Substitutions in a minibinder directed at HypA

A tyrosine in the N-terminal helix marked the binding site on the target, the hydrogenase maturation factor HypA from Chloroflexota. The site also took in a second helix and the C-terminal strand. All structures and outcomes here were predicted by computation, not measured.

Target sequence: MHEYSITESLLSLALEKASEARAGKITRINLVVGELAGVVGECVQFYFDAISQETIARGARLSFEMRPTKVRCQKCQTVFSPDGHDWSCPGCREMAVEIVSGRECFMESIEVE

Starting 93-residue minibinder: GKIINLRINLPTNEEEMLEKTIKHPAGSLPIPKENMKKIIKKLIKIADEELRKKLKKLLKELDSLPGIKYVPKKINEKIKKVIREIEEKRQNQ

The two are predicted to dock like this:
């Protein structure tokens, strides 16, 4: 669990990119977070509101796009969304799978003035 | 407004953070004392007894400094360590 560190990182990156663009204010930060990333968006927003106060990101809204879990069966290469308790392949029942989506954590864009 | 498209991965652990070029990490920004007290008070509600005692001690340290606006660096580092411990225990439960 690492919401505080993620929040520090996203703020630092947003400020850097806004400064490079010579923006005066950041109004929104658009984030993509995978279902498996273990990030609670409300915690990130709470930390962000506290640490951003004396920056041009003060009051910016964090927007979270959630990405679902997708896995690939290592035997037959079928890509599927696992049921929470059943990760076996629907076609061949193999349990060996590779995660191909759901671990994302990145800043997609920022909106500035 | 203007949209700046980025697609920048966020570091998810200390090793990744050290490998990224972040010129001015937010951890060096001054945090108002009252804002940090709000964080501590919220964390006290979810921390176990051991970590709650540490947080209450840190809250008292901040309260003993009525003439400061910003969290002193040394106290901020102590708070960040406790926050990390709380987050790690939540993940392991």

Binder residues from Lys2 to Leu10 paired through their backbone with the target strand from Cys105 to Val112. Binder Lys80 and Ile83 lay against the tyrosine, target Tyr4, while binder Ile39 rested on target Phe46, Tyr47 and Ala50. Below, residues belong to the binder unless assigned to the target.

The first variant combined His24 to Leu with Arg90 to Ile and, by the model's reckoning, bound more weakly than the starting baseline. The His24 backbone had hydrogen-bonded to target Ser12, and Arg90 had formed a salt bridge with target Glu3. The variant could not be placed reliably, but isoleucine cannot form that bridge.

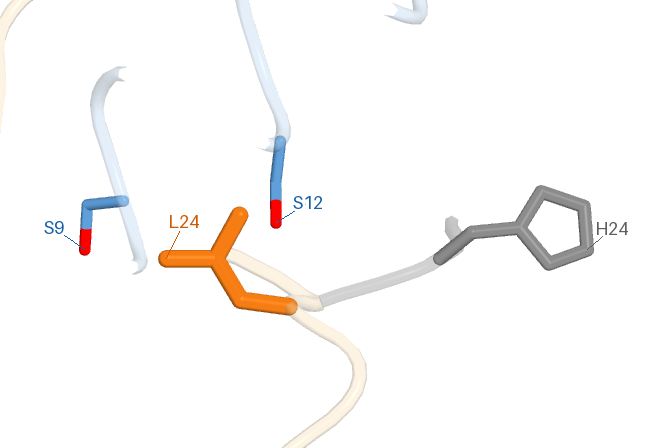
His24 to Leu on the earlier pose, with the old side chain gray, the new one orange, and target Ser9 and Ser12 blue. Dashes in these pictures mark polar contacts in a single prediction; the description keeps to bonds found in a majority of the models.

With His24 to Tyr, Lys74 to Glu and Arg90 to Ala, predicted binding went down. Lys74 had made no lasting contact, and the new pose was again uncertain. Both variants so far had altered positions 24 and 90, leaving their effects unseparated.

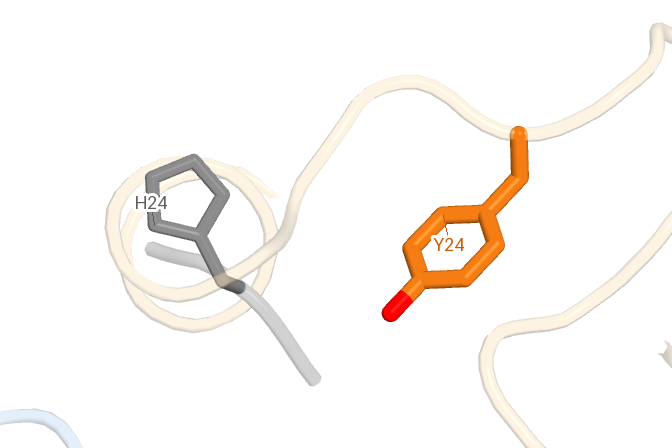
His24 to Tyr on the earlier pose, with no target residue near enough to draw.

In the variant with Asn35 to Ala, Lys42 to Glu and Gln91 to Asn, predicted recognition of the target was greatly improved. Ala35 stayed against target Ala50 without the former hydrogen bond, Glu42 still met target Phe46, and Asn91 kept the hydrogen bond to the backbone of target Met1. Glu87 gained one to the backbone of target Glu3, while Ala26 lost its bond to target Ser12. Alanine may have suited the helix and its nonpolar partner, but no substitution was isolated. This variant became the baseline.

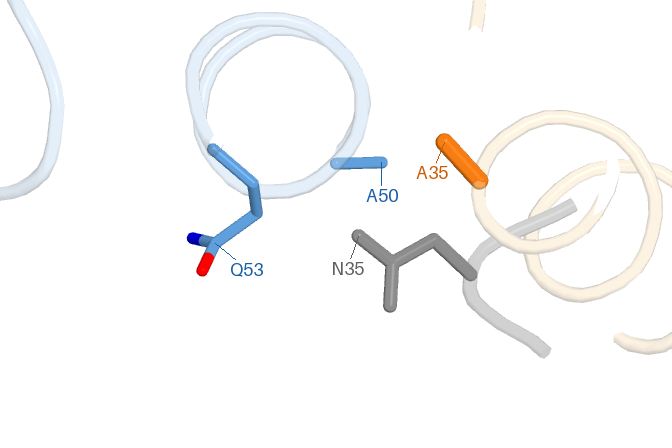
Asn35 to Ala, with target Ala50 and Gln53.

The computed effect of Leu6 to Pro with Ile39 to Leu on binding was strongly negative. Position 6 lost its backbone hydrogen bond with target Glu108 and its contact with target Ile110. Proline lacks an amide hydrogen and probably interrupted the strand pairing. Leu39 kept the same partners, although Ala35 parted from target Ala50.

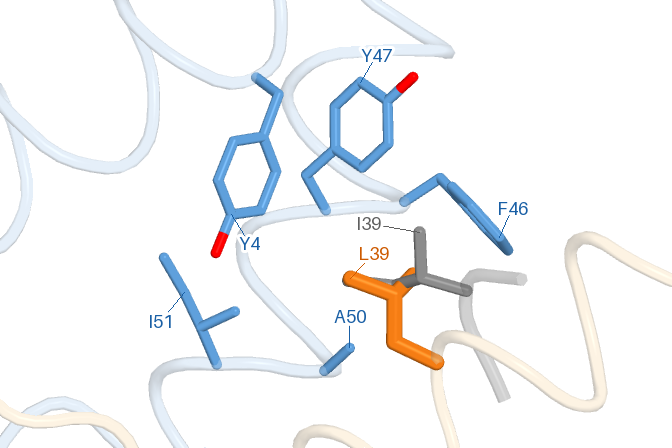
Ile39 to Leu, with target Tyr4, Phe46, Tyr47 and Ala50.

The variant with Lys2 to Asn and Pro32 to Val, set against the baseline, was a much weaker predicted binder. Asn2 retained the backbone bond with target Val112 but no longer lay against it, perhaps for want of lysine's long aliphatic stem. Val32 met target Glu54 as proline had, though it may have loosened the loop, and Ile39 lost target Tyr4.

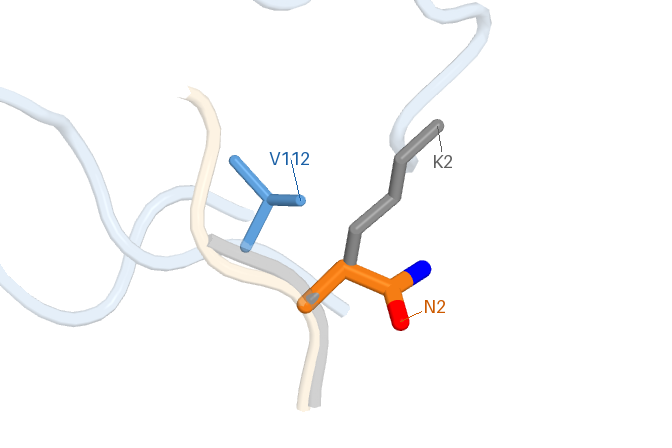
Lys2 to Asn, with target Val112.

Pro11 to Ser, Ile39 to Leu and Glu87 to Asp gave, by the model's reckoning, a weaker binder. Ser11 lost contact with target Ser9, and Leu39 with target Tyr4. Asp87 still hydrogen-bonded to target Tyr47 but not to the backbone of target Glu3 and Tyr4, suggesting that the shorter acid could not reach the start of that helix.

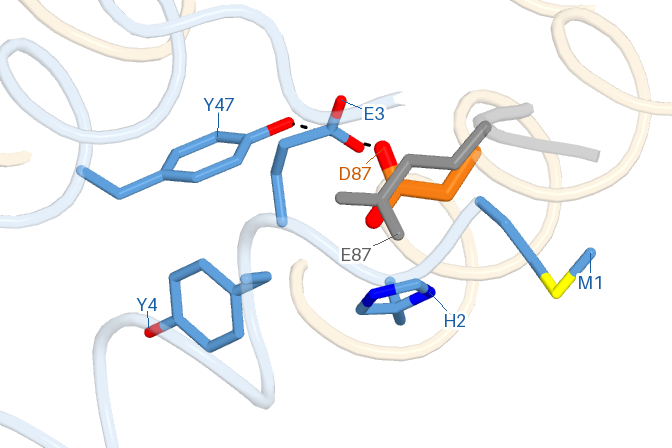
Glu87 to Asp, with target His2, Glu3, Tyr4 and Tyr47.

With Thr12 to Ser and Ile39 to Leu, modelled binding fell sharply. Ser12, lacking threonine's methyl group, left target Cys105 and only grazed target His2 and Ile6. Leu39 kept its partners, yet Ala35 lost target Ala50, as in every Leu39 variant. Leucine's different branching may have nudged the helix, though it was never tested alone.

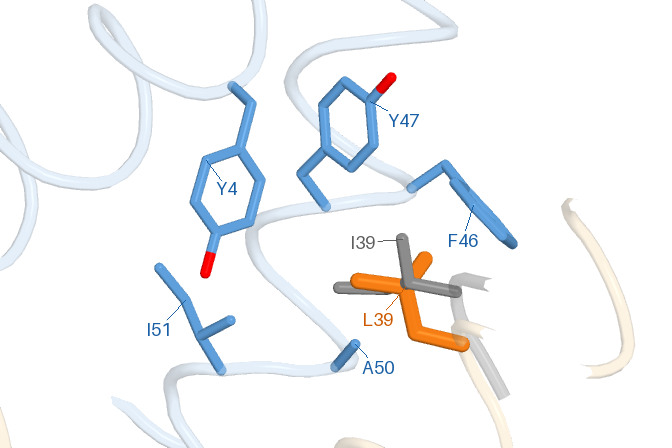
Ile39 to Leu, with target Tyr4, Phe46, Tyr47 and Ala50.

In the variant with Arg84 to Gly and Arg90 to Ala, predicted recognition was poorer than in the baseline. Position 84 lost its contact with target His2, and position 90 its salt bridge with target Glu3. Either loss could have contributed, as could glycine's tendency to destabilize a helix.

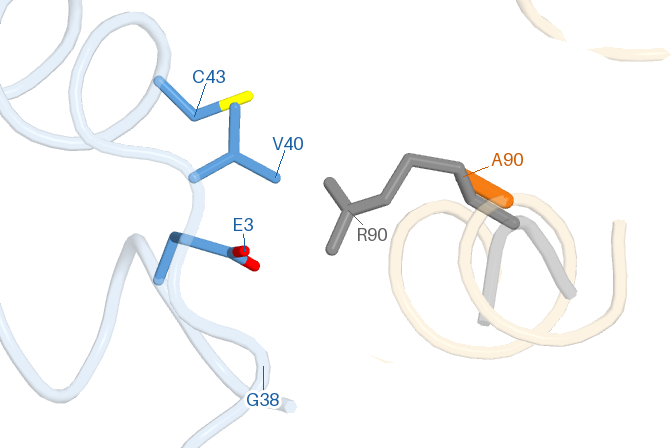
Arg90 to Ala, with target Glu3, Gly38, Val40 and Cys43.

The predicted effect of Glu87 to His with Glu88 to Asp on binding was strongly negative. The binder shifted, and His87 gave up the hydrogen bonds to target Glu3 and Tyr47, meeting target Glu8 and Ile51 instead. Asp88 no longer reached target His2. Together with the Asp87 variant, this suggested that Glu87 helped to position its helix.

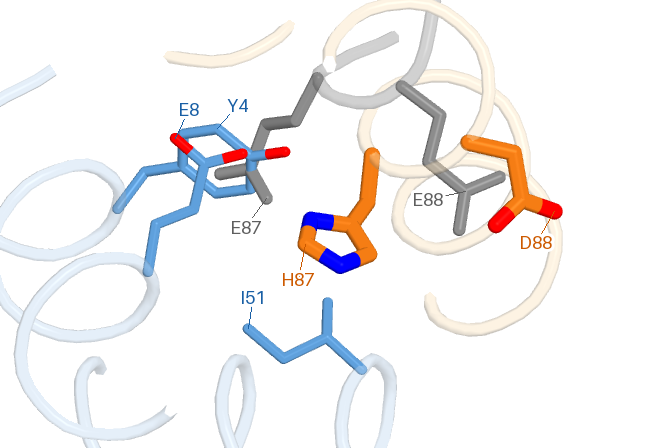
Glu87 to His and Glu88 to Asp, with the old binder laid onto the new pose beside target Tyr4, Glu8 and Ile51.

The variant with Ala35 to Arg and Asn91 to Glu, set against the baseline, was expected to bind far more weakly. No dependable pose emerged. Arginine may have been too bulky where alanine had met target Ala50, and an acid at position 91, previously bonded to target Met1, may have been repelled by target Glu3.

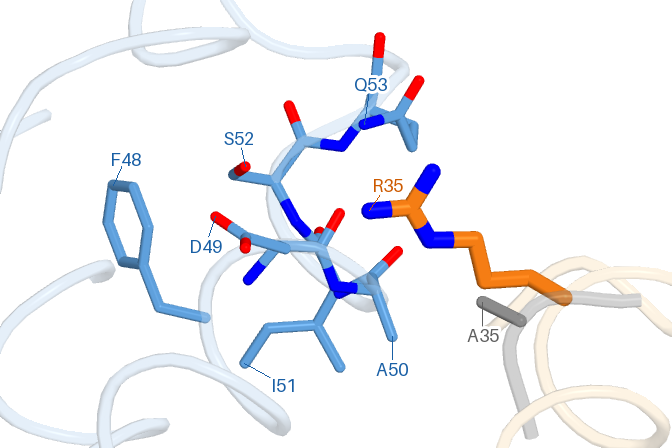
Ala35 to Arg on the earlier pose, with target Phe48 through Gln53.

Ala35 to Gly with Asn91 to His gave, by the model's reckoning, a stronger binder. Gly35 only brushed target Ala50, while Pro32 gained contact with target Ile51 and Lys69 settled against target Glu54, as though the smaller residue allowed a closer approach. His91 traded the bond to the backbone of target Met1 for packing against that residue and a hydrogen bond to target Glu3. Either substitution could have supplied the gain, and both entered the baseline.

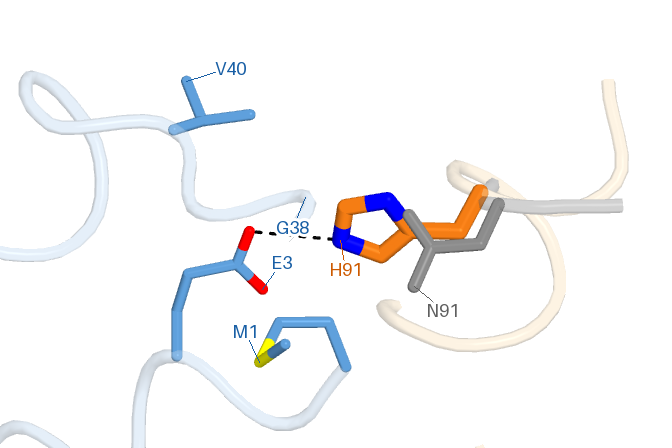
Asn91 to His, with target Met1, Glu3, Gly38 and Val40.

With Thr12 to Ser, Glu42 to Leu and Lys80 to Tyr, computed binding dropped steeply. Ser12 again left target Cys105, this time for target Met1, while Leu42 stayed on target Phe46. Tyr80 kept target Tyr4 and hydrogen-bonded to target Ser5, but lost the salt bridge with target Glu8. The neutral ring may have been a poor exchange for that charge pair, although the other substitutions could not be excluded.

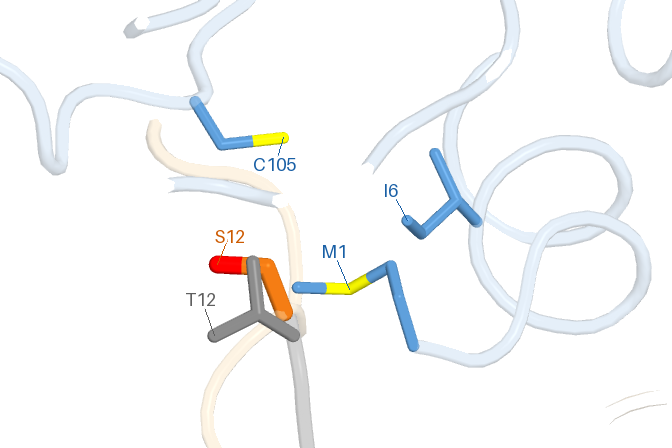
Thr12 to Ser, with target Met1, Ile6 and Cys105.

In the variant with Lys2 to Ile and Glu42 to Lys, predicted recognition was about equal to that of the baseline, which was retained. Ile2, unlike Asn2, preserved both the backbone bond and the packing with target Val112. Lys42 lay on target Phe46 as glutamate had, suggesting that the sign of the charge mattered little there.

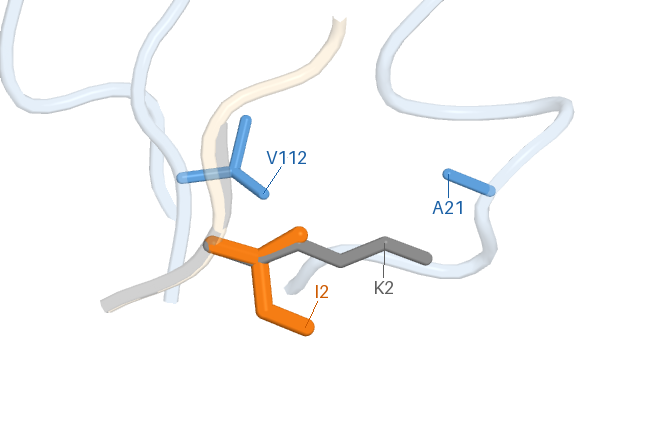
Lys2 to Ile, with target Ala21 and Val112.

The modelled effect of Lys2 to Ile, His24 to Tyr and Glu42 to Lys on binding was strongly negative. Only Tyr24 distinguished this variant from the previous one, which implicated it. Ile2 held its contacts, but the pose changed, Lys42 moved to target Ile51, and Leu29 lost target Leu11. Neither histidine nor tyrosine at position 24 touched the target consistently, so the effect was probably indirect, perhaps through the shape of the loop.

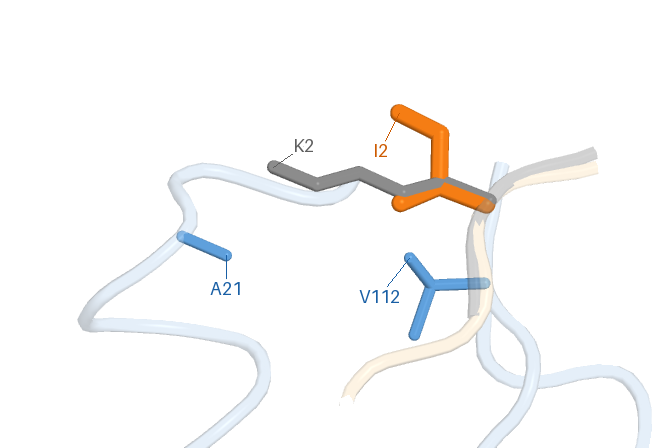
Lys2 to Ile, with target Ala21 and Val112.

The variant with Lys2 to Ile, Lys20 to Phe and Glu42 to Lys, set against the baseline, was a much weaker predicted binder. Here Phe20 was the only addition to the tolerated pair. Lysine had made no lasting contact, whereas the ring met target Glu3, Gly38 and Val40 in a shifted pose. Meanwhile Met36 lost target Tyr4, Lys42 lost target Phe46, and Lys69 lost its salt bridge with target Glu54. The new hydrophobic contact apparently came at the expense of established ones.

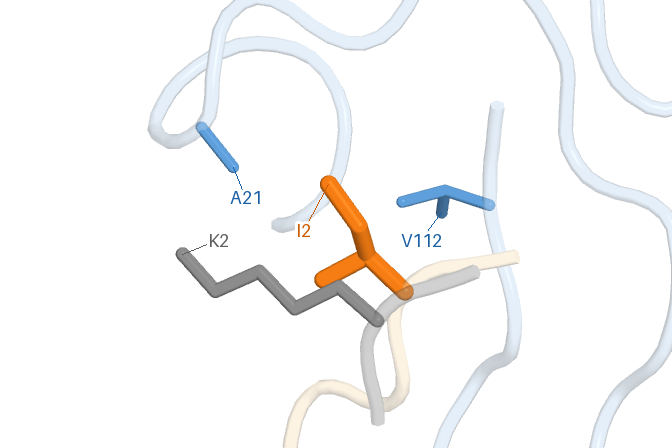
Lys2 to Ile, with target Ala21 and Val112.

His24 to Tyr with Arg84 to Gln gave, by the model's reckoning, a far weaker binder. Position 24 remained away from the target, and Gln84 lost the contact with target His2. These contacts hardly explained so large a drop, but it matched the earlier results with Tyr24.

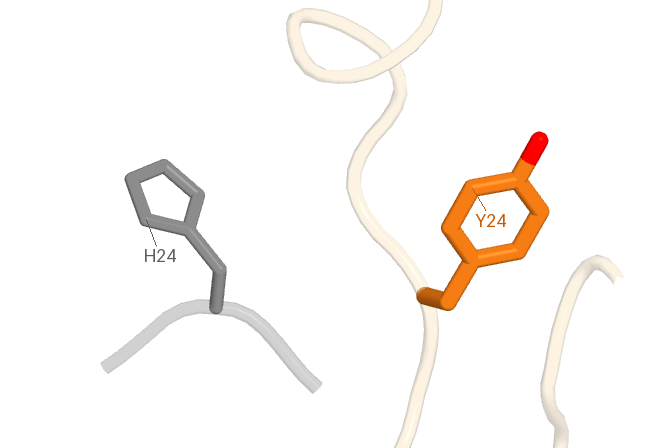
His24 to Tyr, with the old binder laid onto the new pose and no target residue near enough to draw.

With Lys2 to Ile and Arg84 to Gln, predicted binding stayed about level, and the baseline was kept. Ile2 again held target Val112, and Gln84 lay against target His2 as arginine had. Glutamine thus appeared tolerable, pointing to Tyr24 as the likelier cause of the preceding drop.

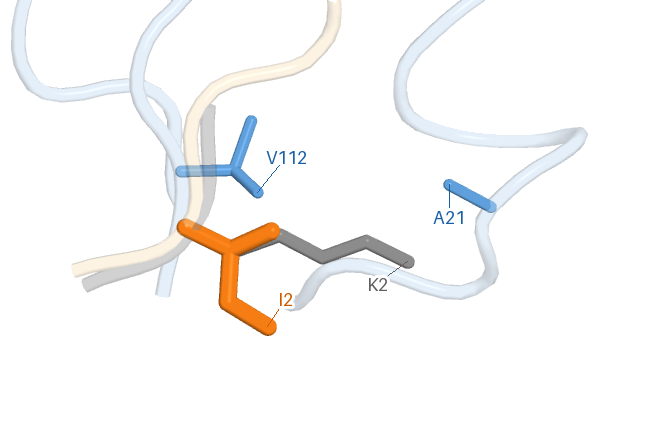
Lys2 to Ile, with target Ala21 and Val112.

The best design was the eleventh variant, which differed from the start by Asn35 to Gly, Lys42 to Glu and Gln91 to His. It was predicted to bind far better than the starting design, with a confidently modelled interface.

Final sequence: GKIINLRINLPTNEEEMLEKTIKHPAGSLPIPKEGMKKIIKELIKIADEELRKKLKKLLKELDSLPGIKYVPKKINEKIKKVIREIEEKRHNQ

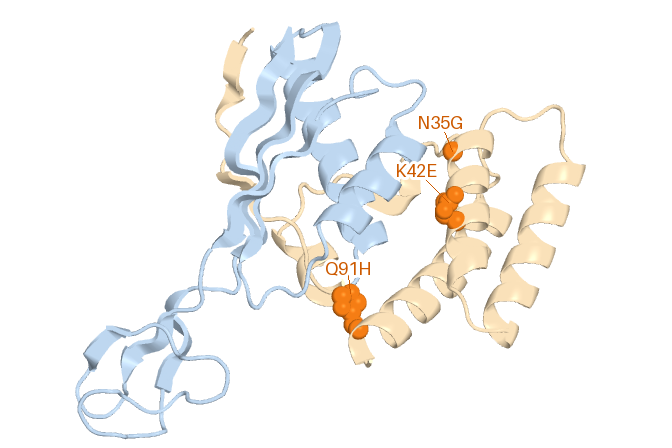
The final complex, with the target pale blue, the binder pale orange and the side chains that differ from the start as orange spheres.

Overall, the predictions favored unbroken backbone pairing with target Cys105 to Val112, supported by hydrophobic Ile4, Leu6, Ile8 and Leu10 and by aliphatic bulk at position 2. Against the target helices they favored Ile39, a small residue at position 35, and Lys80 spanning target Tyr4 and Glu8, while position 42 accepted either charge. At the target's N terminus they favored the reach of Glu87, the positive charge of Arg90 and a histidine at position 91. Most of these preferences were inferred from combined substitutions. The clearest things to avoid were tyrosine at position 24 and phenylalanine at position 20. The predictions also disfavored variants with proline in the paired segment, serine at position 12, leucine at position 39, or a lost salt bridge to target Glu3 or Glu8.